Nanobody variants against ribosomal protein bS20

The target was small ribosomal subunit protein bS20 from Lacticaseibacillus paracasei.

Target sequence: MPQIKSAIKRVKTQEAARVRNIAQMNAMRTAVKKFKTATEQNADNSQDLYKAAARAIDMANSKGLIKKNKAGRDKSRLSALLNK

Starting nanobody, numbered sequentially along the chain: QVQLVETGGGLVQPGGSLRLSCTASGFTVYDHSMNWVRQAPGKGLEWLSGIEKDDDFTYYADSVKGRFTISRDNAKNTLYLQMNSLQPDDTAVYFCARFSDNGKSSAGDYWGQGTQVTVSS

Modelled complex:
Amino acid sequence: MPQIKSAIKRVKTQEAARVRNIAQMNAMRTAVKKFKTATEQNADNSQDLYKAAARAIDMANSKGLIKKNKAGRDKSRLSALLNK
Amino acid sequence: QVQLVETGGGLVQPGGSLRLSCTASGFTVYDHSMNWVRQAPGKGLEWLSGIEKDDDFTYYADSVKGRFTISRDNAKNTLYLQMNSLQPDDTAVYFCARFSDNGKSSAGDYWGQGTQVTVSS
Repeated sequence: MPQIKSAIKRVKTQEAARVRNIAQMNAMRTAVKKFKTATEQNADNSQDLYKAAARAIDMANSKGLIKKNKAGRDKSRLSALLNK
Repeated sequence: QVQLVETGGGLVQPGGSLRLSCTASGFTVYDHSMNWVRQAPGKGLEWLSGIEKDDDFTYYADSVKGRFTISRDNAKNTLYLQMNSLQPDDTAVYFCARFSDNGKSSAGDYWGQGTQVTVSS
């Protein structure tokens, strides 16, 4: 019985991991941008968006995409925006 | 059994447009971050666009920003990629993907079979 390979099984595992990491980094950048936009507009959901951005930063750090010190600095800068 | 099926690829002339569809089964598209990725002939994977779970916040690779638009229709459980101003170097196999929440493992990654887009005069 011939095996039918999907196009995805011909893709290198390292390439798939790289693309997944790029997607995660862009997701983090998006969460941060949403929070910053909300603070500029004084939106009622700024606290919730801060929590989402902080979680995305922590996830990126846990995955090795950003270093611990950078994650701490980024969260501190965002927290300052929440306080005005 | 999670399944993703891409459709809508084909031959288009430079400057043309196509809309790709990715129909999901086994899960609800709105509950997951979804992505489009392509592979040009003889090249590696290129991430193109993503849309966040639980809202419509979207993000794009610089190479496609302003030309491509990701969207979804939750009633049809379908992800879309609207591609405008297509050029020959957009020729590739286009995949939709649901990536694992665990960035250290591909065990929960799901990919469609891909749909061919060819841009040629």

All structures and binding outcomes described here were computed rather than measured.

In round 1, Asp55→Ser + Asp109→Glu slightly improved the nanobody's predicted binding. In CDR2, Asp55 had formed a salt bridge with target Lys34, whereas serine made no lasting contact. In CDR3, the longer Glu109 lay against target Arg20 and paired with its charge, as aspartate had. The Lys34 bridge therefore seemed dispensable, though neither change could be credited alone. Both were carried forward.

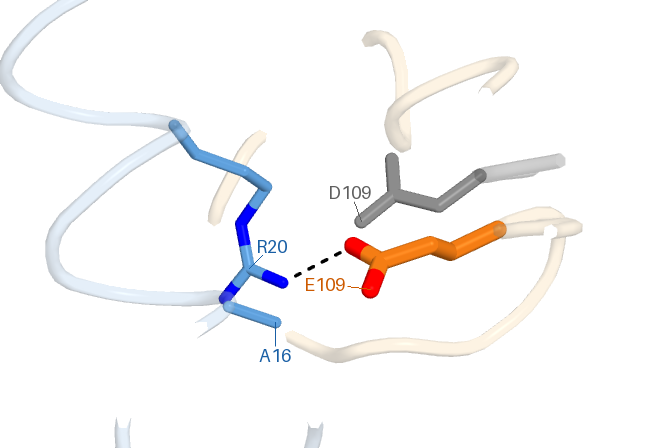
Asp109→Glu near target Ala16 and Arg20, with the old side chain gray, the new one orange and target residues blue. In every panel, a dashed line is a polar contact in that particular model; a bond that most other predictions lack is treated as absent in the text.

Carrying Asn102→Ser, the round 2 binder formed a modelled interaction that about matched that of the best design so far. This CDR3 asparagine had grazed target Lys63, and serine grazed both Lys63 and Arg20. Binder Phe57 meanwhile shifted from target Thr30 and Ala31 to Leu49 and Ala52. Position 102 looked too peripheral to matter much, and the change was dropped.

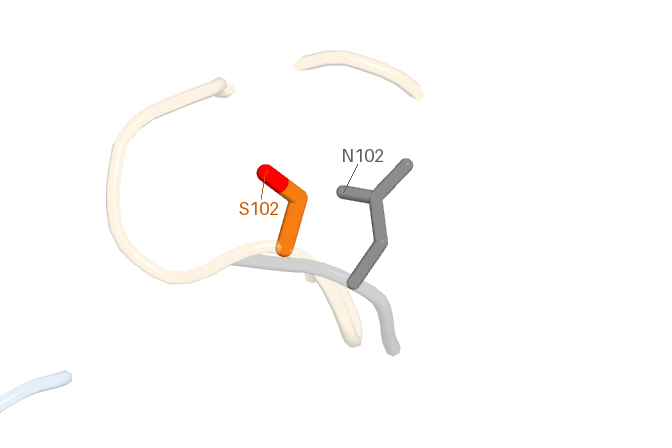
Asn102→Ser, with no target residue near enough to be drawn.

In round 3, the predicted grip of the Asn102→Ser + Glu109→Asp variant neither tightened nor loosened. Ser102 again only skimmed the target, while Asp109 kept the salt bridge to target Arg20. Either length of acidic side chain could apparently reach that arginine. Neither change was kept.

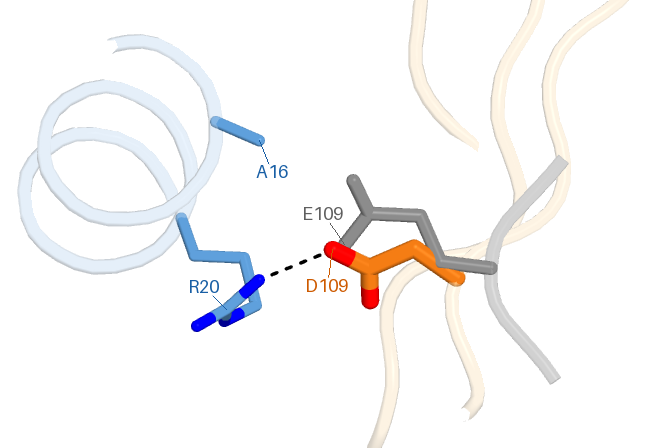
Glu109→Asp beside target Ala16 and Arg20.

For Ser106→Gln, in round 4, computed binding was steady. This CDR3 serine had no consistent partner, and the longer glutamine just reached target Thr13 and Arg20. Backbone hydrogen bonds appeared elsewhere, from binder Thr58 to target Lys34 and from binder Lys104 to target Arg20, but brought no overall gain. Ser106 stayed.

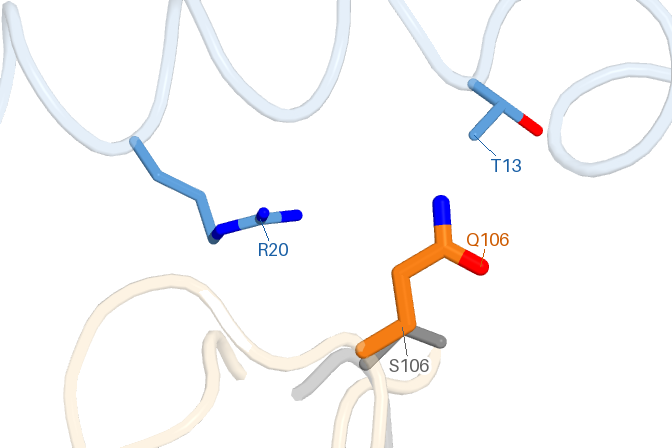
Ser106→Gln with target Thr13 and Arg20.

The round 5 variant, Ser33→Thr + Ser55→Thr + Gly108→Asp, showed slightly improved binding in the prediction. None of these positions, one in each CDR, held a stable contact with the target before or after, so the contacts did not explain the gain. Branched threonines and the loss of a glycine might have stiffened the loops, but that was only a guess. All three changes entered the best design so far.

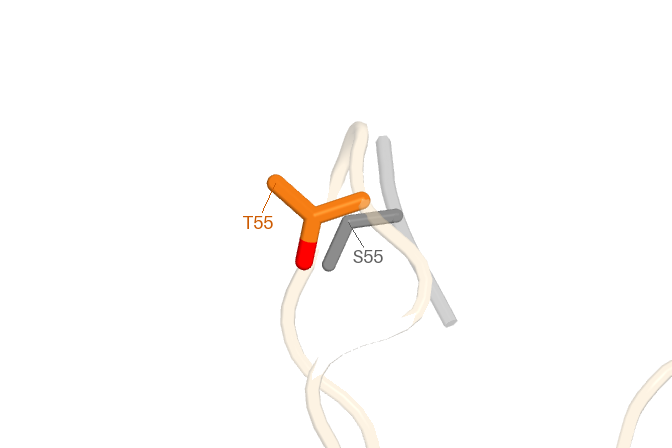
Ser55→Thr, with no target residue close enough to show.

With Tyr59→Gln + Asp101→Glu, in round 6, predicted affinity sank below that of the best design so far. The CDR2 tyrosine had rested on target Ala27 and Thr30. Glutamine touched both, as well as Asn26, and binder Glu101 turned a faint contact with target Lys63 into a backbone hydrogen bond. However, binder Tyr60 lost its backbone hydrogen bond to target Asn26, and binder Phe95 left target Ile8. A flexible amide may have covered the helix less well than a ring, although the pair was not separated. Both changes were discarded.

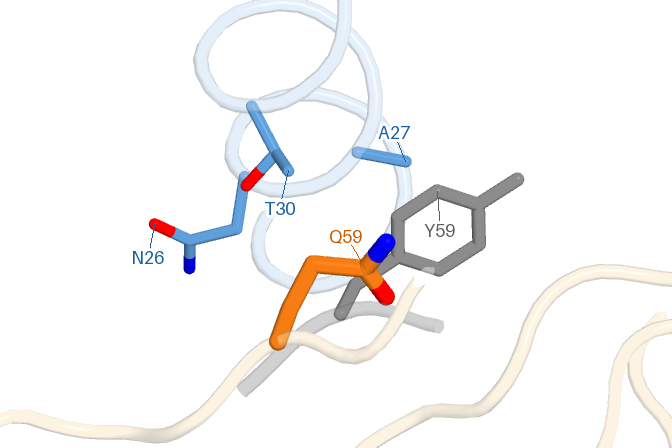
Tyr59→Gln against target Asn26, Ala27 and Thr30.

In round 7, Tyr59→Ile + Phe99→Glu + Gly103→Lys greatly weakened predicted binding and was set aside. The binder could no longer be placed reliably, so only the old contacts were informative. Tyr59 had covered target Ala27 and Thr30, Phe99 in CDR3 had lain across target Val19, Arg20 and Ala23, and Gly103 had brushed that arginine. Removing two rings and bringing a charge to a largely nonpolar patch was a plausible cause.

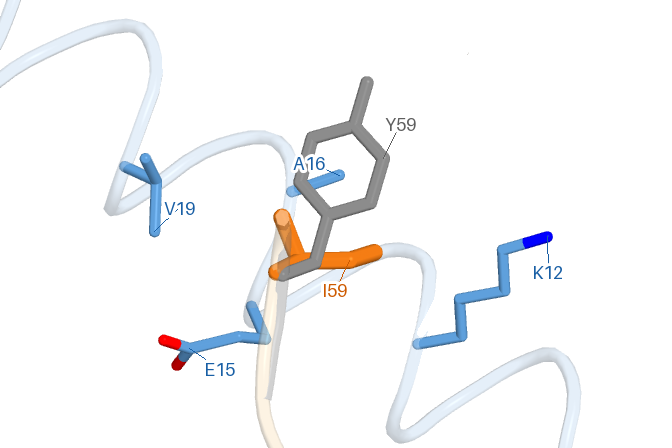
Tyr59→Ile, with the old binder laid onto the new pose, near target Lys12, Glu15, Ala16 and Val19.

Carrying Phe57→Met + Tyr59→Trp + Glu109→Asp, the round 8 binder formed a weaker modelled interaction than the best design so far. Met57 leaned on target Ala31 and Lys34, where phenylalanine had only grazed Lys34. Trp59 covered target Asn26, Ala27 and Thr30 and hydrogen bonded to the Ala23 backbone, while Asp109 kept its bridge to target Arg20. Yet binder Tyr60 again lost its bond to target Asn26, and binder Lys65 came close to the like-charged target Arg29. The new side chains may have fitted locally at the expense of the overall seating, and none was kept.

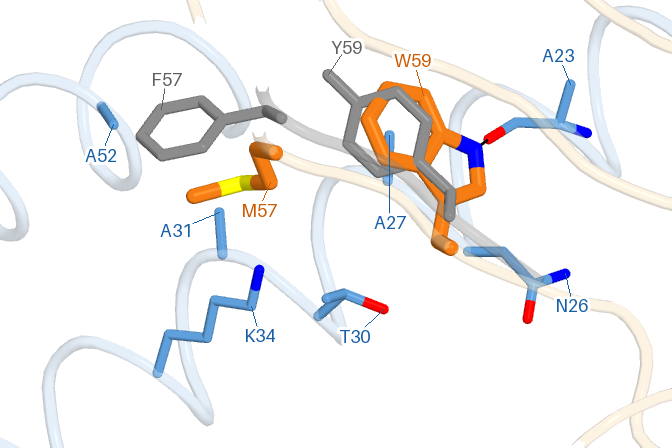
Tyr59→Trp and Phe57→Met among target Ala23, Asn26, Ala27, Thr30, Ala31 and Lys34.

In round 9, the predicted grip of the Glu52→Met variant tightened. Glutamate at this CDR2 position had found no regular partner, but methionine settled against target Ala52 and Arg55, and framework Trp111 gained contact with target Ala16. A flexible, nonpolar side chain probably suited the alanine methyl and the aliphatic stem of the arginine better than a carboxylate, which is costly to strip of water. This variant became the best design so far.

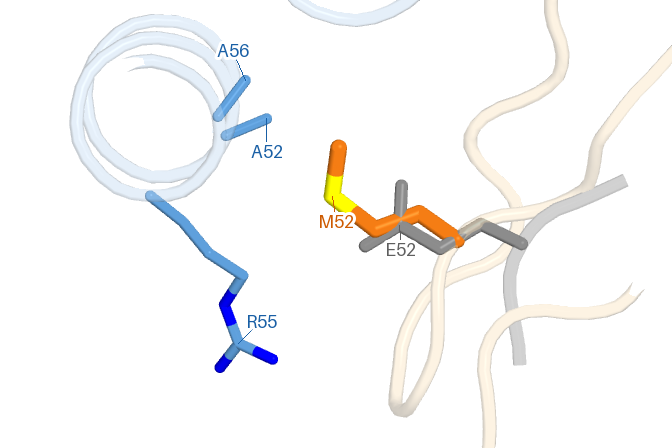
Glu52→Met in the binder, beside target Ala52, Arg55 and Ala56.

For Thr33→Asp + Thr55→Ser, in round 10, computed binding held level. Binder position 33 gave up a light touch on target Met59, while Ser55 just reached target Arg55. Binder Met52 lost its contact with that arginine, and binder Phe57 picked up target Leu49. These small exchanges seemed to cancel, and both threonines stayed.

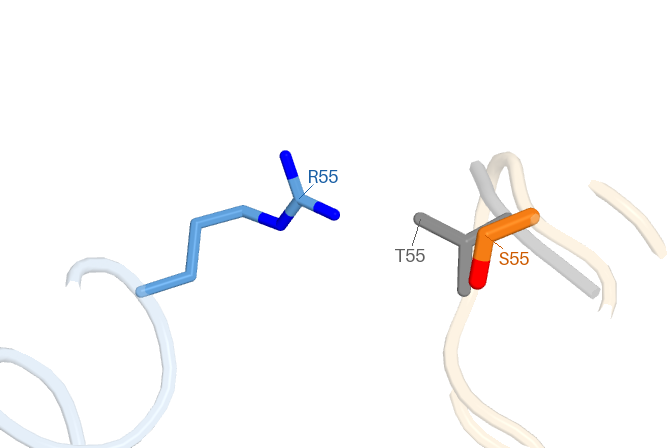
Thr55→Ser near target Arg55.

The round 11 variant, Thr33→Asp + Lys53→Gly + Asp54→Gly, showed essentially unchanged predicted binding. Asp33 sat at the fringe of target Arg55 and Met59. Binder Lys53 and Asp54 had both skimmed Arg55; now Gly53 made a backbone hydrogen bond to it and Gly54 fell out of contact. The two CDR2 side chains appeared to contribute little, and the variant was not adopted.

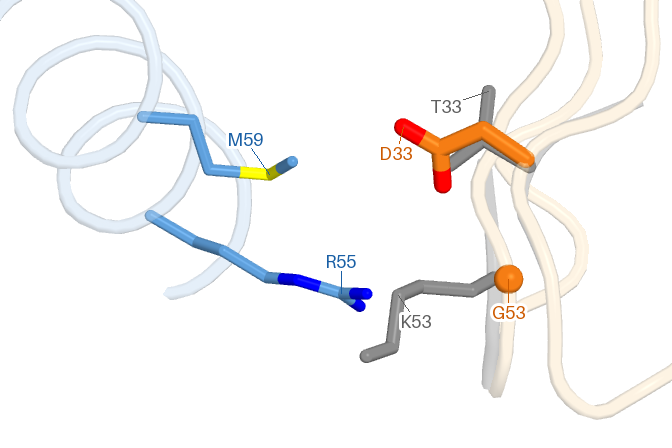
Lys53→Gly and Thr33→Asp with target Arg55 and Met59.

With Thr33→Asp alone, in round 12, expected affinity stayed about level with the best design so far. Aspartate replaced the threonine's glancing contact at target Met59 with a salt bridge to target Arg55. Target Val19 also changed partners, from binder Val37 to Trp111. The new ion pair may only have repaid the cost of desolvating its charges, and Thr33 was retained.

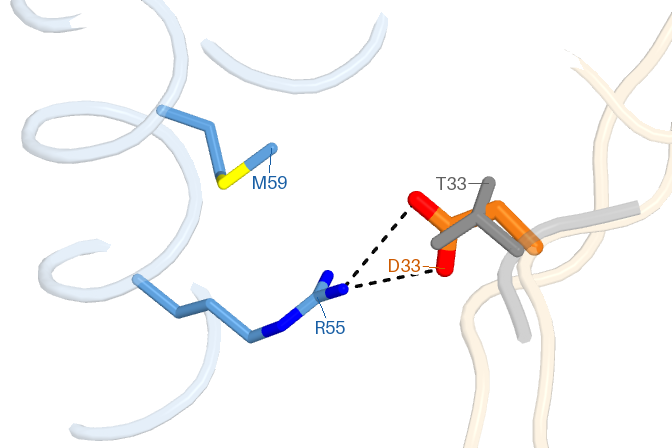
Thr33→Asp beside target Arg55 and Met59.

In round 13, Thr33→Asp + Asp54→Gly had no appreciable effect on predicted binding. Asp33 again paired with target Arg55, while glycine gave up the slight contact that Asp54 had made there. Binder Asn102 added a backbone hydrogen bond to target Ser62. Extra polar contacts on this side again seemed to buy little, and neither change was carried forward.

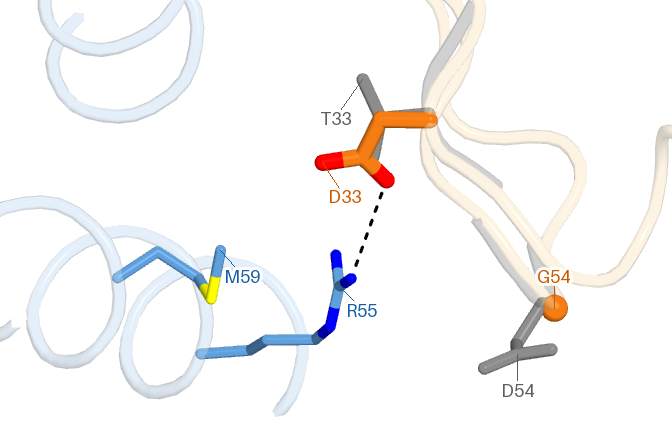
Thr33→Asp and Asp54→Gly near target Arg55 and Met59.

In round 14, the modelled grip of the Lys53→Glu + Phe99→Gln variant loosened. Glu53 formed a salt bridge with target Arg55, which lysine had only brushed. Gln99 hydrogen bonded to target Gln24 but abandoned the ring's contacts with Val19, Arg20 and Ala23, and binder Trp111 came away from target Ala16. Since position 53 had tolerated glycine, the lost aromatic packing was the likelier cause, though it was not tested alone. Lys53 and Phe99 stayed.

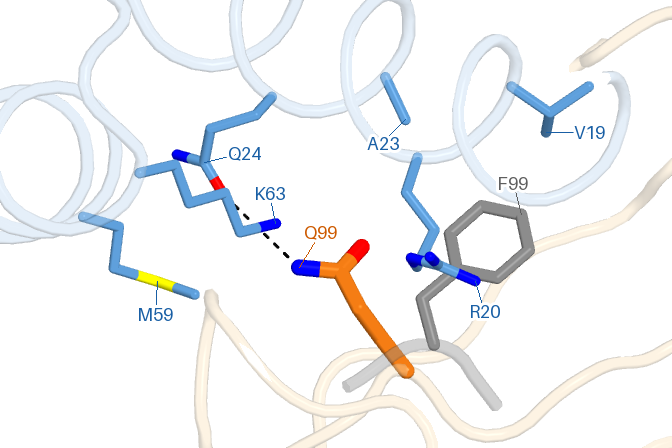
Phe99→Gln among target Val19, Arg20, Ala23, Gln24, Met59 and Lys63.

For Tyr59→Val + Ser100→Trp + Glu109→Gln, in round 15, predicted binding was much lower, and no trustworthy complex emerged. Tyr59 had spanned target Asn26, Ala27 and Thr30, Ser100 had sat at the edge of target Arg20 and Lys63, and Glu109 had paired with that arginine. A smaller surface at 59, crowding at 100 and a lost charge at 109 could each have contributed. All three changes were dropped.

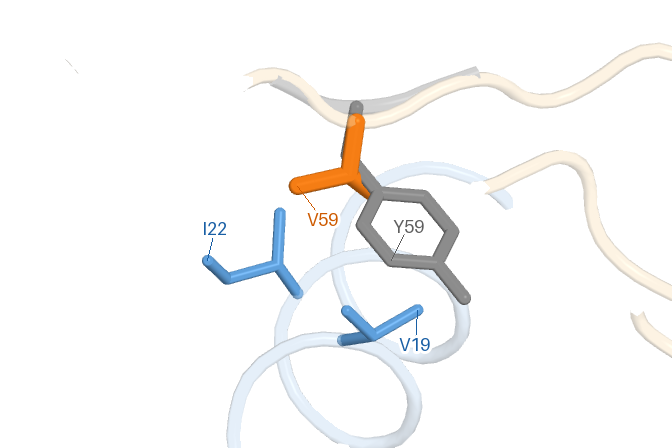
Tyr59→Val, with the old binder superposed on the new pose, near target Val19 and Ile22.

The round 16 variant, Met52→Glu + Phe57→Lys, showed sharply reduced binding in the prediction, and its position on the target was uncertain. Met52 had contacted target Ala52 and Arg55, and Phe57 had lain along target Thr30, Ala31 and Lys34. Restoring glutamate reversed round 9, but earlier designs had docked with Glu52. That suggested an added penalty for replacing a ring with a positive charge near target Lys34. The variant was rejected.

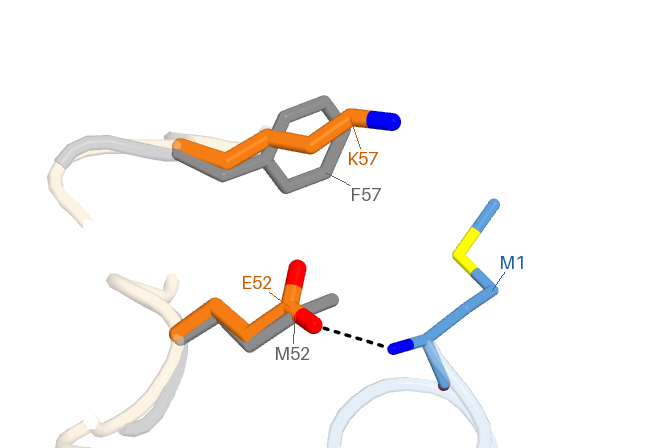
Phe57→Lys and Met52→Glu, with the old binder laid onto the new pose and target Met1 drawn.

With Val29→Ile + Asp54→Gly + Lys104→Asp, in round 17, expected affinity remained close to that of the best design so far. Binder positions 29 and 104 had no persistent target contact in either form, and position 54 only skimmed target Arg55. That probably explained why even a charge reversal was tolerated. None of the changes was kept.

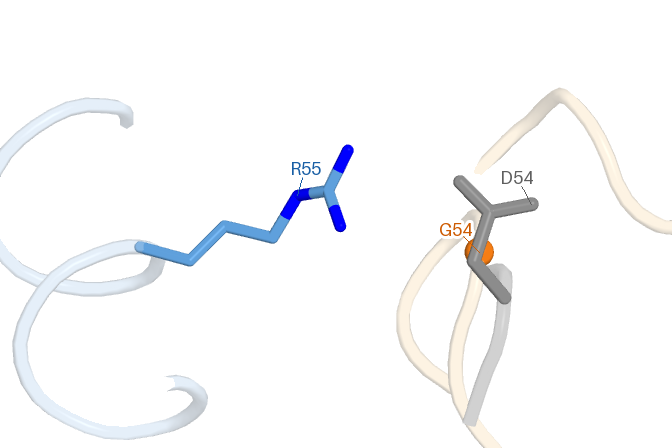
Asp54→Gly next to target Arg55.

In round 18, Asn102→Ser, now in the design containing Met52, left predicted binding about the same. Both side chains lightly touched target Ser62 and Lys63. Elsewhere, binder Leu45 gained target Val11 and binder Trp111 lost target Ala16. As in round 2, the position seemed indifferent to this swap, and asparagine stayed.

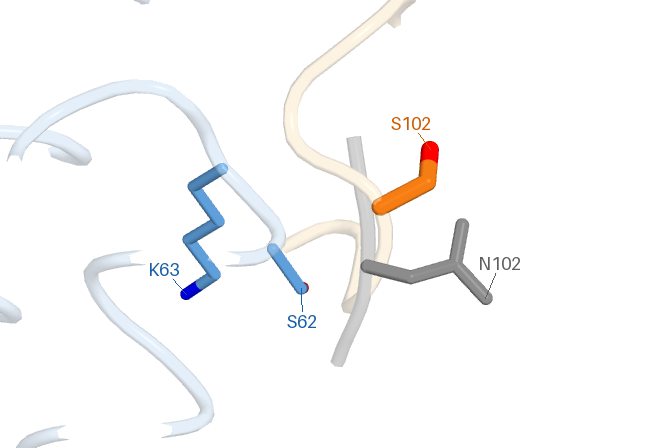
Asn102→Ser near target Ser62 and Lys63.

The best design overall was the round 9 variant, which differed from the start by Ser33→Thr + Glu52→Met + Asp55→Thr + Gly108→Asp + Asp109→Glu. Its predicted binding was far better than that of the starting nanobody, and its interface was modelled with moderate confidence.

Final sequence: QVQLVETGGGLVQPGGSLRLSCTASGFTVYDHTMNWVRQAPGKGLEWLSGIMKDTDFTYYADSVKGRFTISRDNAKNTLYLQMNSLQPDDTAVYFCARFSDNGKSSADEYWGQGTQVTVSS

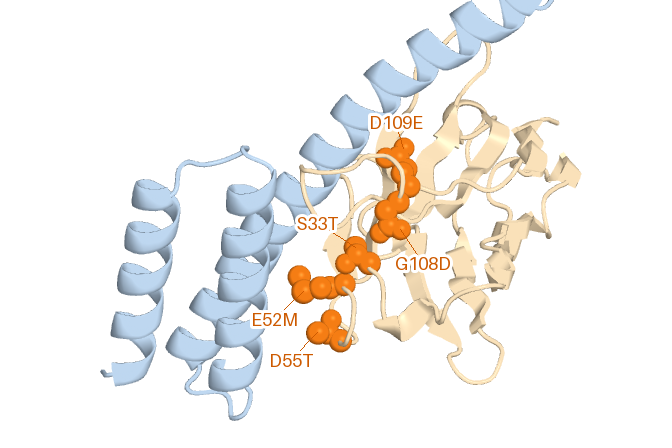
The whole final complex, with the target pale blue, the binder pale orange and side chains that differ from the start as orange spheres.

The predictions favored a binder that covered this helical target with aromatic and nonpolar side chains. Framework Val37, Leu45, Trp47 and Trp111 lined the target from Glu15 to Asn26. In the loops, they favored Phe99 over target Val19, Arg20 and Ala23, Tyr59 over target Asn26, Ala27 and Thr30, and Phe57 over target Thr30, Ala31 and Lys34. Methionine at binder position 52, against target Ala52 and Arg55, gave the only gain traceable to a single change. Polar support came from an acid at 109, either aspartate or glutamate, paired with target Arg20, and from backbone hydrogen bonds linking binder Thr58 and Tyr60 to target Lys34 and Asn26, respectively.

The predictions argued against charged or small polar replacements at these packing positions. Every variant that replaced Phe57, Tyr59 or Phe99 fared worse, even with tryptophan at 59, although each carried other changes too. New salt bridges to target Arg55 and swaps at peripheral binder positions such as 102 and 106 brought no predicted net gain, so preserving the rings and the nonpolar contact at 52 looked more valuable than adding polar contacts around them.